The target is the vacuolar H+-transporting two-sector ATPase F subunit from Pseudomonadota.

Target sequence: MQAVAFIGDELSATGFRLAGAAVFIVPPSEAGEALETARAESELVLIAAAHARTVSADLLDEALRSVRPLTVVVEDVLSRQPPPDLELEMRRALGVEIA

Starting nanobody sequence: EVQLVESGGGLVQPGGSLRLSCAASGRTSMIGTMAWFRQAPGQEREFVAGIFVHDGTTLYADSVRGRFTNSRDNSKNTLYLQMNSLRAEDTAVYYCAAAPYGNILGYNDAENYHYWGQGTLVTVSS

Modelled complex:
Amino acid sequence: MQAVAFIGDELSATGFRLAGAAVFIVPPSEAGEALETARAESELVLIAAAHARTVSADLLDEALRSVRPLTVVVEDVLSRQPPPDLELEMRRALGVEIA
Amino acid sequence: EVQLVESGGGLVQPGGSLRLSCAASGRTSMIGTMAWFRQAPGQEREFVAGIFVHDGTTLYADSVRGRFTNSRDNSKNTLYLQMNSLRAEDTAVYYCAAAPYGNILGYNDAENYHYWGQGTLVTVSS
């Protein structure tokens, strides 16, 4: 029995792995099987939004309504608020932030 | 479904070397960790070496560190264990194992592994 599982891509998983979570690094097409496995073996399941989008509606709905285990959809950290990037900070300091 | 098949076991003299292989097939995208365990007669199955598939991090039991090298061929989904400086206490059935996740806190716990090979016998004897 794991305390926390995380399901997502490699970049999103890095912090969760370092924090001691059981990380399922899978392509989105495998998210449903990963979610079933994580729910059977974990007390808290975190699933990246991109992966949750590919899970069948029935499976995801069952997971989100369950209180044991608890399942939470999390935003991709890099897409919402990535860590400060040294390159980005250097670009801002030099005034060269062109989109 | 993941299937694991070990090979490379045999009889070897003390100080000798063997290379074990474990071929993974089936839904190999669902493999997060691969590992070697071993079991001698009358003993519990013990962790030998492991590798996190996605970053290549290798982990070793203290009893084999410096003598065994764990590596993985990404293109073939094959795990290797190069065993050097073999000793009588290395005699065991060696099992390949895989889990669908990586876990820094539980990599050496056999209960965390979902898929197991049938094992290959290594005998170190004069």

All structures and binding changes here are computed predictions, and none has been checked by measurement.

## Candidate 1

We make three mutations in the binder's CDR3: P100K, G102E and N112Y. Originally, P100 rests on target F24, G102 makes a backbone-to-backbone hydrogen bond with target V23, and N112 hydrogen-bonds to target Q2. My guess, from the prediction, is that the set strengthens binding, and it becomes the parent sequence.

K100 still touches F24, and adds a salt bridge to target E33 plus packing and a hydrogen bond with target T37. E102 keeps the backbone bond and gains a salt bridge to target R17, while Y112 simply lies against Q2. The complementary charges probably help, but we cannot yet credit any one mutation.

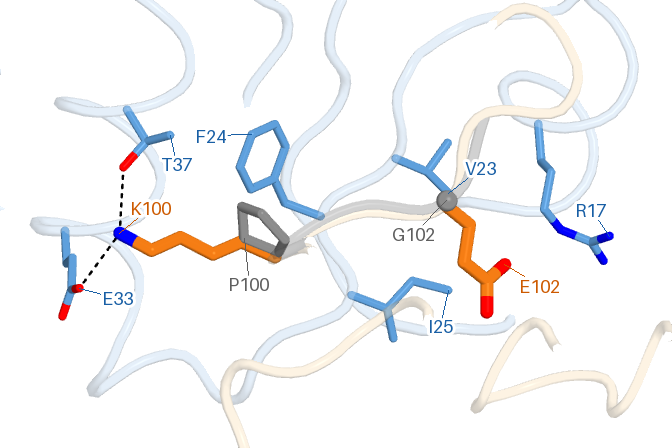
P100K and G102E, with old side chains in gray, new ones in orange, and target R17, V23, F24, I25, E33 and T37 in blue. Each close-up shows one of several predicted models, with close polar atoms joined by dashes; only those that persist from model to model count as bonds in the text.

## Candidate 2

Next come H54Y in CDR2, and E102L and Y112L in CDR3. H54 touches target E10 and I25 and hydrogen-bonds to the I25 backbone, E102 pairs with target R17, and Y112 contacts target Q2. Carrying these mutations, the binder is predicted to bind worse than the parent sequence, which we keep.

Y54 retains the packing without the hydrogen bond, L102 touches R17 with no charge to offer, and L112 stays on Q2. The lost polar interactions are a plausible cause.

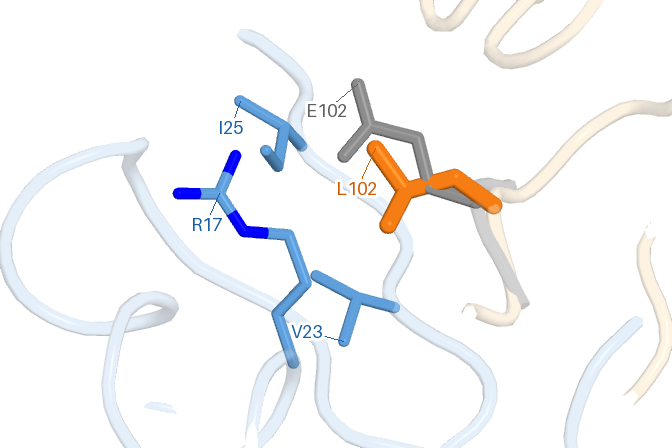
E102L with target R17, V23 and I25.

## Candidate 3

K100I replaces the lysine that contacts target F24, E33 and T37. Introduced into the binder, it gives a predicted affinity that is about the same, and K100 stays.

I100 still lies against F24 and T37, but the salt bridge and hydrogen bond go, as does the contact of binder Y112 with target Q2. This suggests that position 100 can work through packing, without a charge.

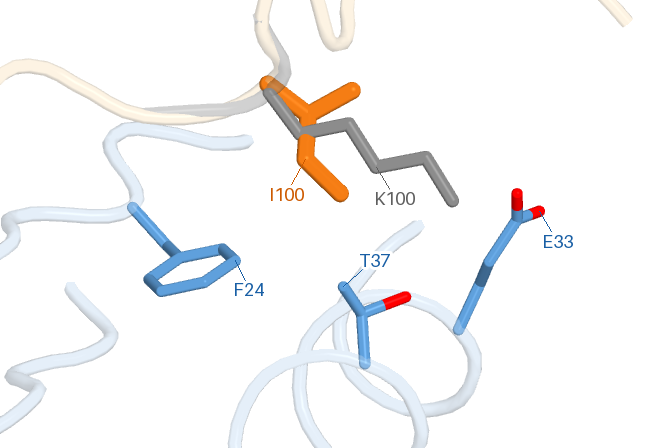
K100I with target F24, E33 and T37.

## Candidate 4

Here we combine F52R and D55Y in CDR2 with Y101L in CDR3. F52 has no stable contact, D55 forms a salt bridge with target R17, and Y101 covers target Q2, A22, V23 and F24, hydrogen-bonding to Q2. I expect the combination to weaken binding greatly, and we discard it.

The complex cannot be modelled reliably, so there are no new contacts to read. Removing an acid beside R17 and an aromatic ring from the target's strand could both be costly.

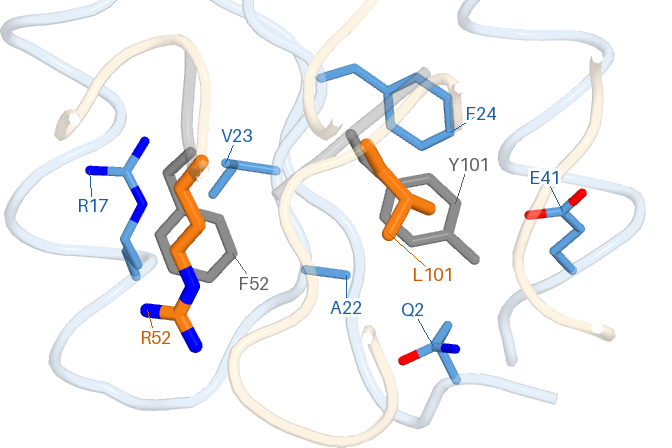
Y101L and F52R with target Q2, R17, A22, V23, F24 and E41.

## Candidate 5

Y112N restores the original asparagine where tyrosine leans on target Q2. Carrying it, the binder is predicted to bind better than the parent sequence, so we adopt it.

N112 again hydrogen-bonds to Q2, and a small amide seems to suit this spot better than a ring. It follows that the gain in candidate 1 comes from P100K, G102E or both.

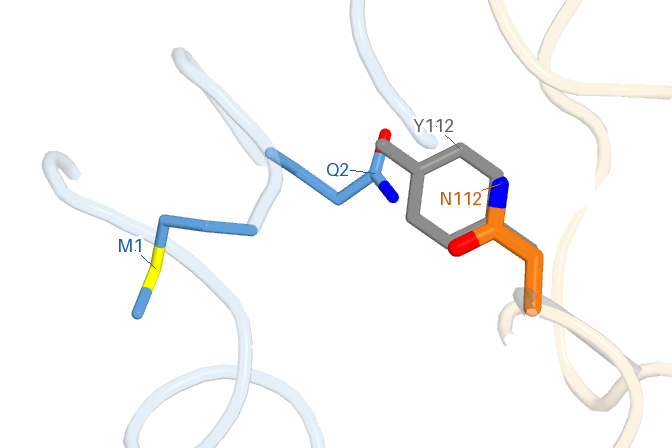
Y112N with target M1 and Q2.

## Candidate 6

E102M, N103Y and N112Q all fall in CDR3. E102 engages target R17 and V23, N103 touches target A22, and both asparagines hydrogen-bond to target Q2. Together, the mutations give a predicted affinity that is severely compromised, and none is kept.

Q112 preserves its hydrogen bond. M102, however, loses the salt bridge and backbone bond and only grazes V23, while Y103 merely brushes target A21 and A22. The loop appears to lose its hold on the target's strand.

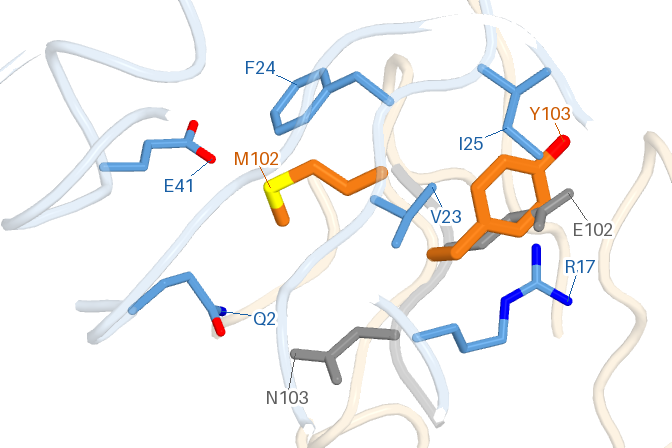
E102M and N103Y, with the old binder laid onto the new pose, beside target Q2, R17, V23 and F24.

## Candidate 7

Y101W, E102P and N103L change consecutive binder residues that together contact target Q2, R17 and the strand from A22 to F24. My guess, following the computation, is that they weaken binding sharply. The parent sequence stands.

No dependable binding geometry emerges. Proline is a reasonable suspect, since it cannot form a salt bridge, lacks a backbone NH and constrains the loop, but this candidate does not isolate it.

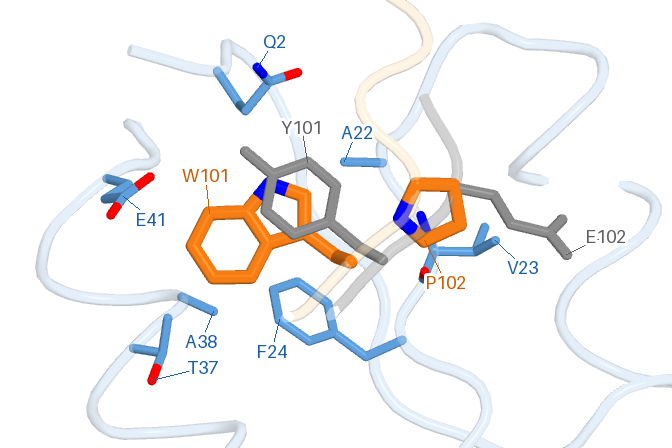
Y101W and E102P with target Q2, A22, V23, F24, T37, A38 and E41.

## Candidate 8

I104V shortens a CDR3 side chain that only skims target R17 and G20. Carrying it, the binder is predicted to bind like the parent sequence, and we retain I104.

V104 makes the same faint contacts, so the missing carbon probably contributes little.

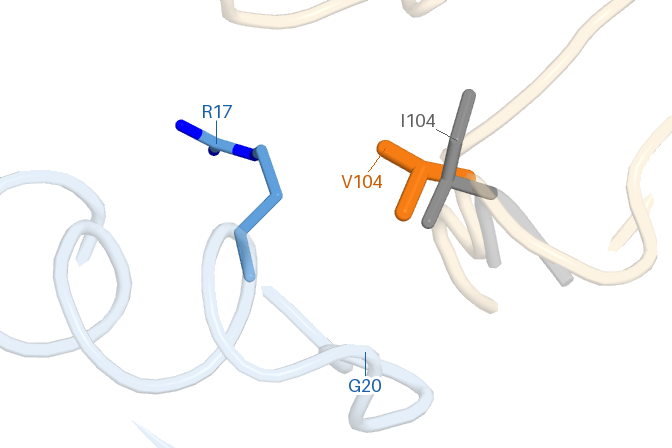
I104V with target R17 and G20.

## Candidate 9

R27Y and M30V in CDR1 accompany Y101I. R27 forms a salt bridge with target E33, M30 lies against target E30 and E33, and Y101 spans target Q2 and A22 to F24. Introduced together, they give a much lower computed affinity, so we drop them.

Y27 trades the salt bridge for packing and a hydrogen bond with E30, which V30 hardly reaches. I101 keeps the strand but loses Q2, and binder K100 stops packing against target T37. Shorter side chains and a lost charge pair may share the blame.

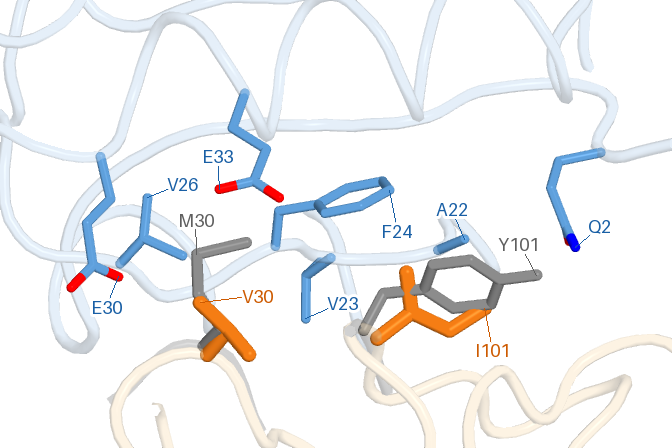
Y101I and M30V with target Q2, A22, V23, F24, V26, E30 and E33.

## Candidate 10

Now consider S29R, Y101R and N112F. Binder S29, in CDR1, touches target P27 and hydrogen-bonds to target E30. Y101 covers the target's strand and, like N112, bonds to target Q2. I expect these mutations to weaken binding, and they are not carried forward.

R101 finds a salt bridge with target E41 and still touches target F24, but leaves Q2, A22 and V23. R29 makes only glancing contacts, and F112 has no lasting partner. The new charge pair apparently cannot repay these losses.

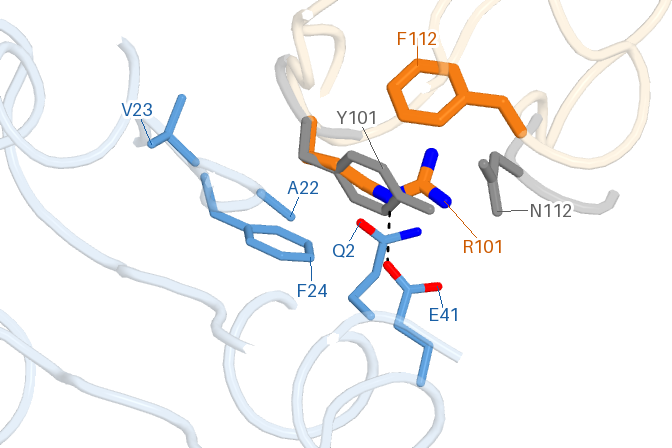
Y101R and N112F with target Q2, A22, V23, F24 and E41.

## Candidate 11

H114N changes the CDR3 histidine that hydrogen-bonds to E41 on a target helix. Carrying it, the binder is predicted to bind far worse than the parent sequence, so H114 stays.

N114 scarcely contacts E41. Asparagine can donate a hydrogen bond, but probably lacks the reach here.

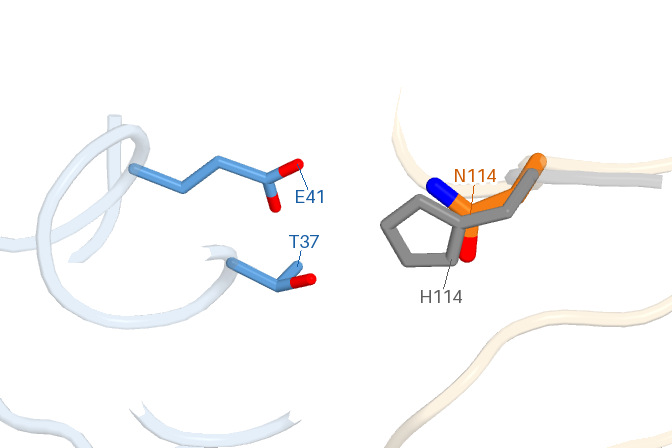
H114N with target T37 and E41.

## Candidate 12

H114Y puts a larger ring in place of the same partner of target E41. Introduced into the binder, it gives a predicted affinity that is greatly reduced, and we again keep histidine.

Y114 makes no persistent contact, and binder K100 loses its packing on target T37. With both a smaller and a larger residue failing, the site seems to need histidine's particular geometry.

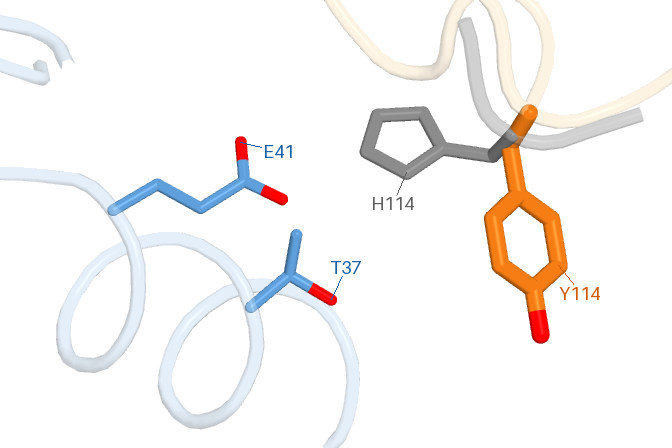
H114Y with target T37 and E41.

## Candidate 13

This candidate combines S29D, H54Y and Y101L. Besides packing, binder S29, H54 and Y101 hydrogen-bond to target E30, the I25 backbone and Q2, respectively. My prediction is that the set weakens binding severely, and the parent sequence is unchanged.

D29 puts a negative charge beside E30, and L101 touches target A22 and F24 but loses Q2 and V23. Y54 keeps the backbone bond this time. Charge repulsion and poorer strand coverage are therefore the likelier causes.

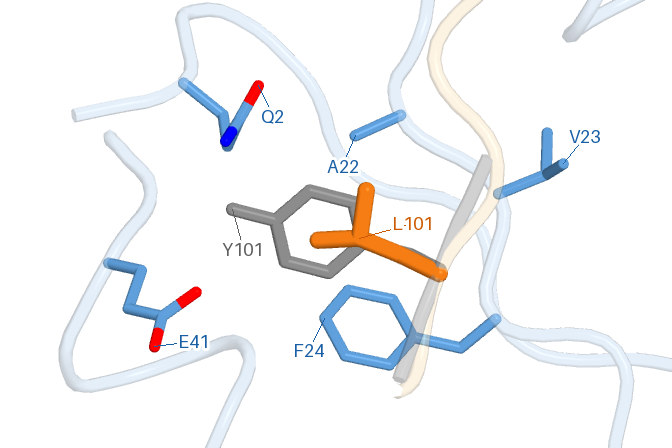
Y101L with target Q2, A22, V23, F24 and E41.

## Candidate 14

T57E adds a charge at a CDR2 position with no regular target contact. Carrying it, the binder is predicted to bind better, and this becomes the parent sequence.

E57 has no stable partner either, although binder I104 now rests against target L18. Longer-range attraction to target R17 is conceivable, but the contacts do not clearly explain the gain.

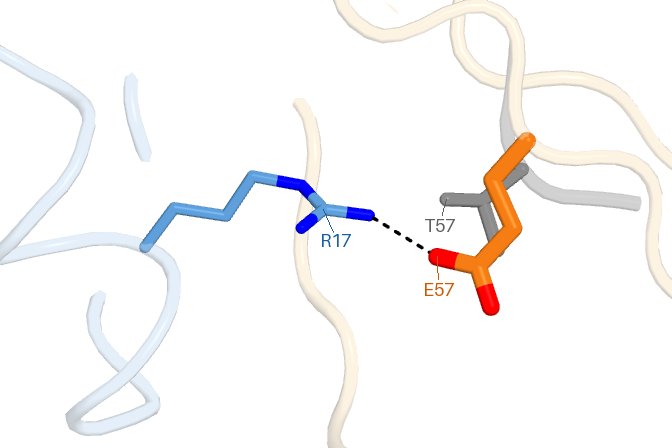
T57E with target R17.

## Candidate 15

E102S replaces the glutamate that pairs with target R17 and bonds to the backbone of target V23. On its own, it gives a predicted affinity that is badly compromised, so we keep E102.

S102 preserves the backbone bond but not the salt bridge, and binder Y101 slips off V23. This single mutation is good evidence that the charge pair with R17 matters.

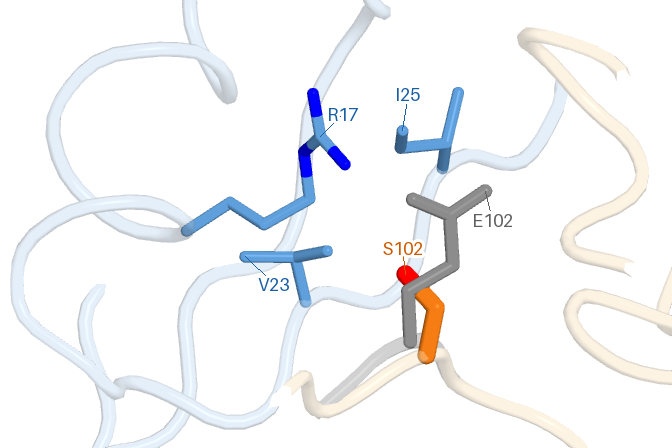
E102S with target R17, V23 and I25.

## Candidate 16

Y101W, now alone, enlarges the ring that covers target A22 to F24 and bonds to target Q2. I expect it to leave binding about unchanged, and Y101 remains.

W101 contacts A22 and F24, but neither it nor binder N112 bonds to Q2. Binder M30 and H114 gain packing on target A34 and E41, respectively, which may compensate. Tryptophan's tolerance here points toward E102P or N103L as the trouble in candidate 7.

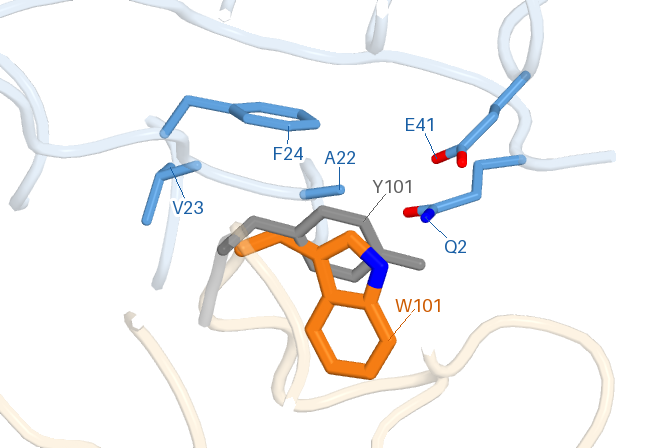
Y101W with target Q2, A22, V23, F24 and E41.

## Candidate 17

S29V, N103F and L105F all install nonpolar side chains. Binder S29 contacts target P27 and E30, N103 contacts target Q2 and A22, and L105 in CDR3 sits on target G20. Carrying all three, the binder is predicted to bind like the parent sequence, which we retain.

V29 lies against P27 and E30, F103 against A22, and F105 against G20. The hydrogen bonds to E30 and Q2 disappear, as does binder I104's contact with target L18, while binder Y101 now bonds to target E41. That bond and the nonpolar packing may offset the losses.

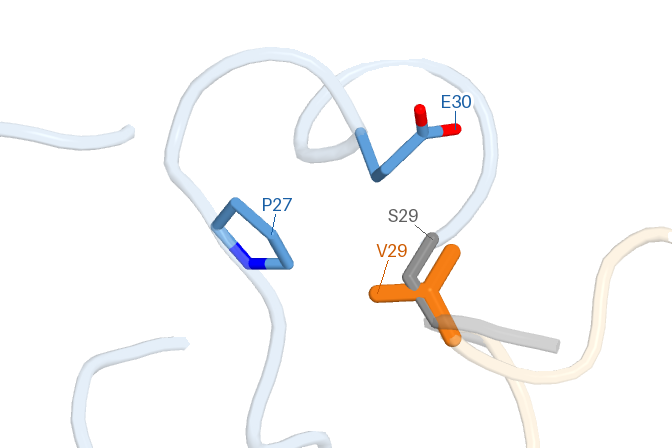
S29V with target P27 and E30.

## What the target favors

The best design is candidate 14, which carries P100K, G102E and T57E and is predicted to bind far better than the starting nanobody.

Final sequence: EVQLVESGGGLVQPGGSLRLSCAASGRTSMIGTMAWFRQAPGQEREFVAGIFVHDGETLYADSVRGRFTNSRDNSKNTLYLQMNSLRAEDTAVYYCAAAKYENILGYNDAENYHYWGQGTLVTVSS

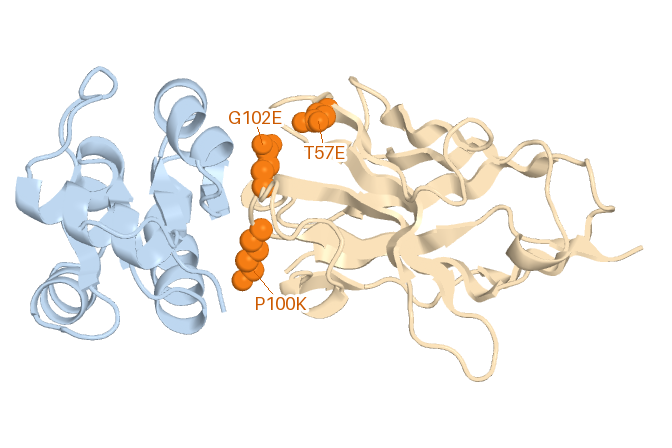
The whole final complex, with the target in pale blue, the binder in pale orange, and the side chains from P100K, G102E and T57E as orange spheres.

The predictions favor a CDR3 that lies along target A22 to F24, with a glutamate at binder position 102 to pair with target R17 and a histidine at 114 to bond with target E41. Single mutations support these two most firmly. Binder position 100 accepts lysine or isoleucine against target F24 and T37, and 101 accepts tyrosine or tryptophan. Asparagine is preferred to tyrosine at 112, although hydrogen bonds to target Q2 can be traded for other contacts. Glutamate is favored at 57, for reasons that remain unclear.

Around this core, binder R27, S29 and M30 meet the acidic patch at target E30 and E33, binder H54 bonds to the target I25 backbone, and binder D55 pairs with target R17. These positions change only in combinations, so their individual worth is uncertain.

Above all, the predictions argue against removing the charge at binder position 102 or replacing H114. With less certainty, they also disfavor a nonaromatic residue at 101 and an acid at 29, next to target E30.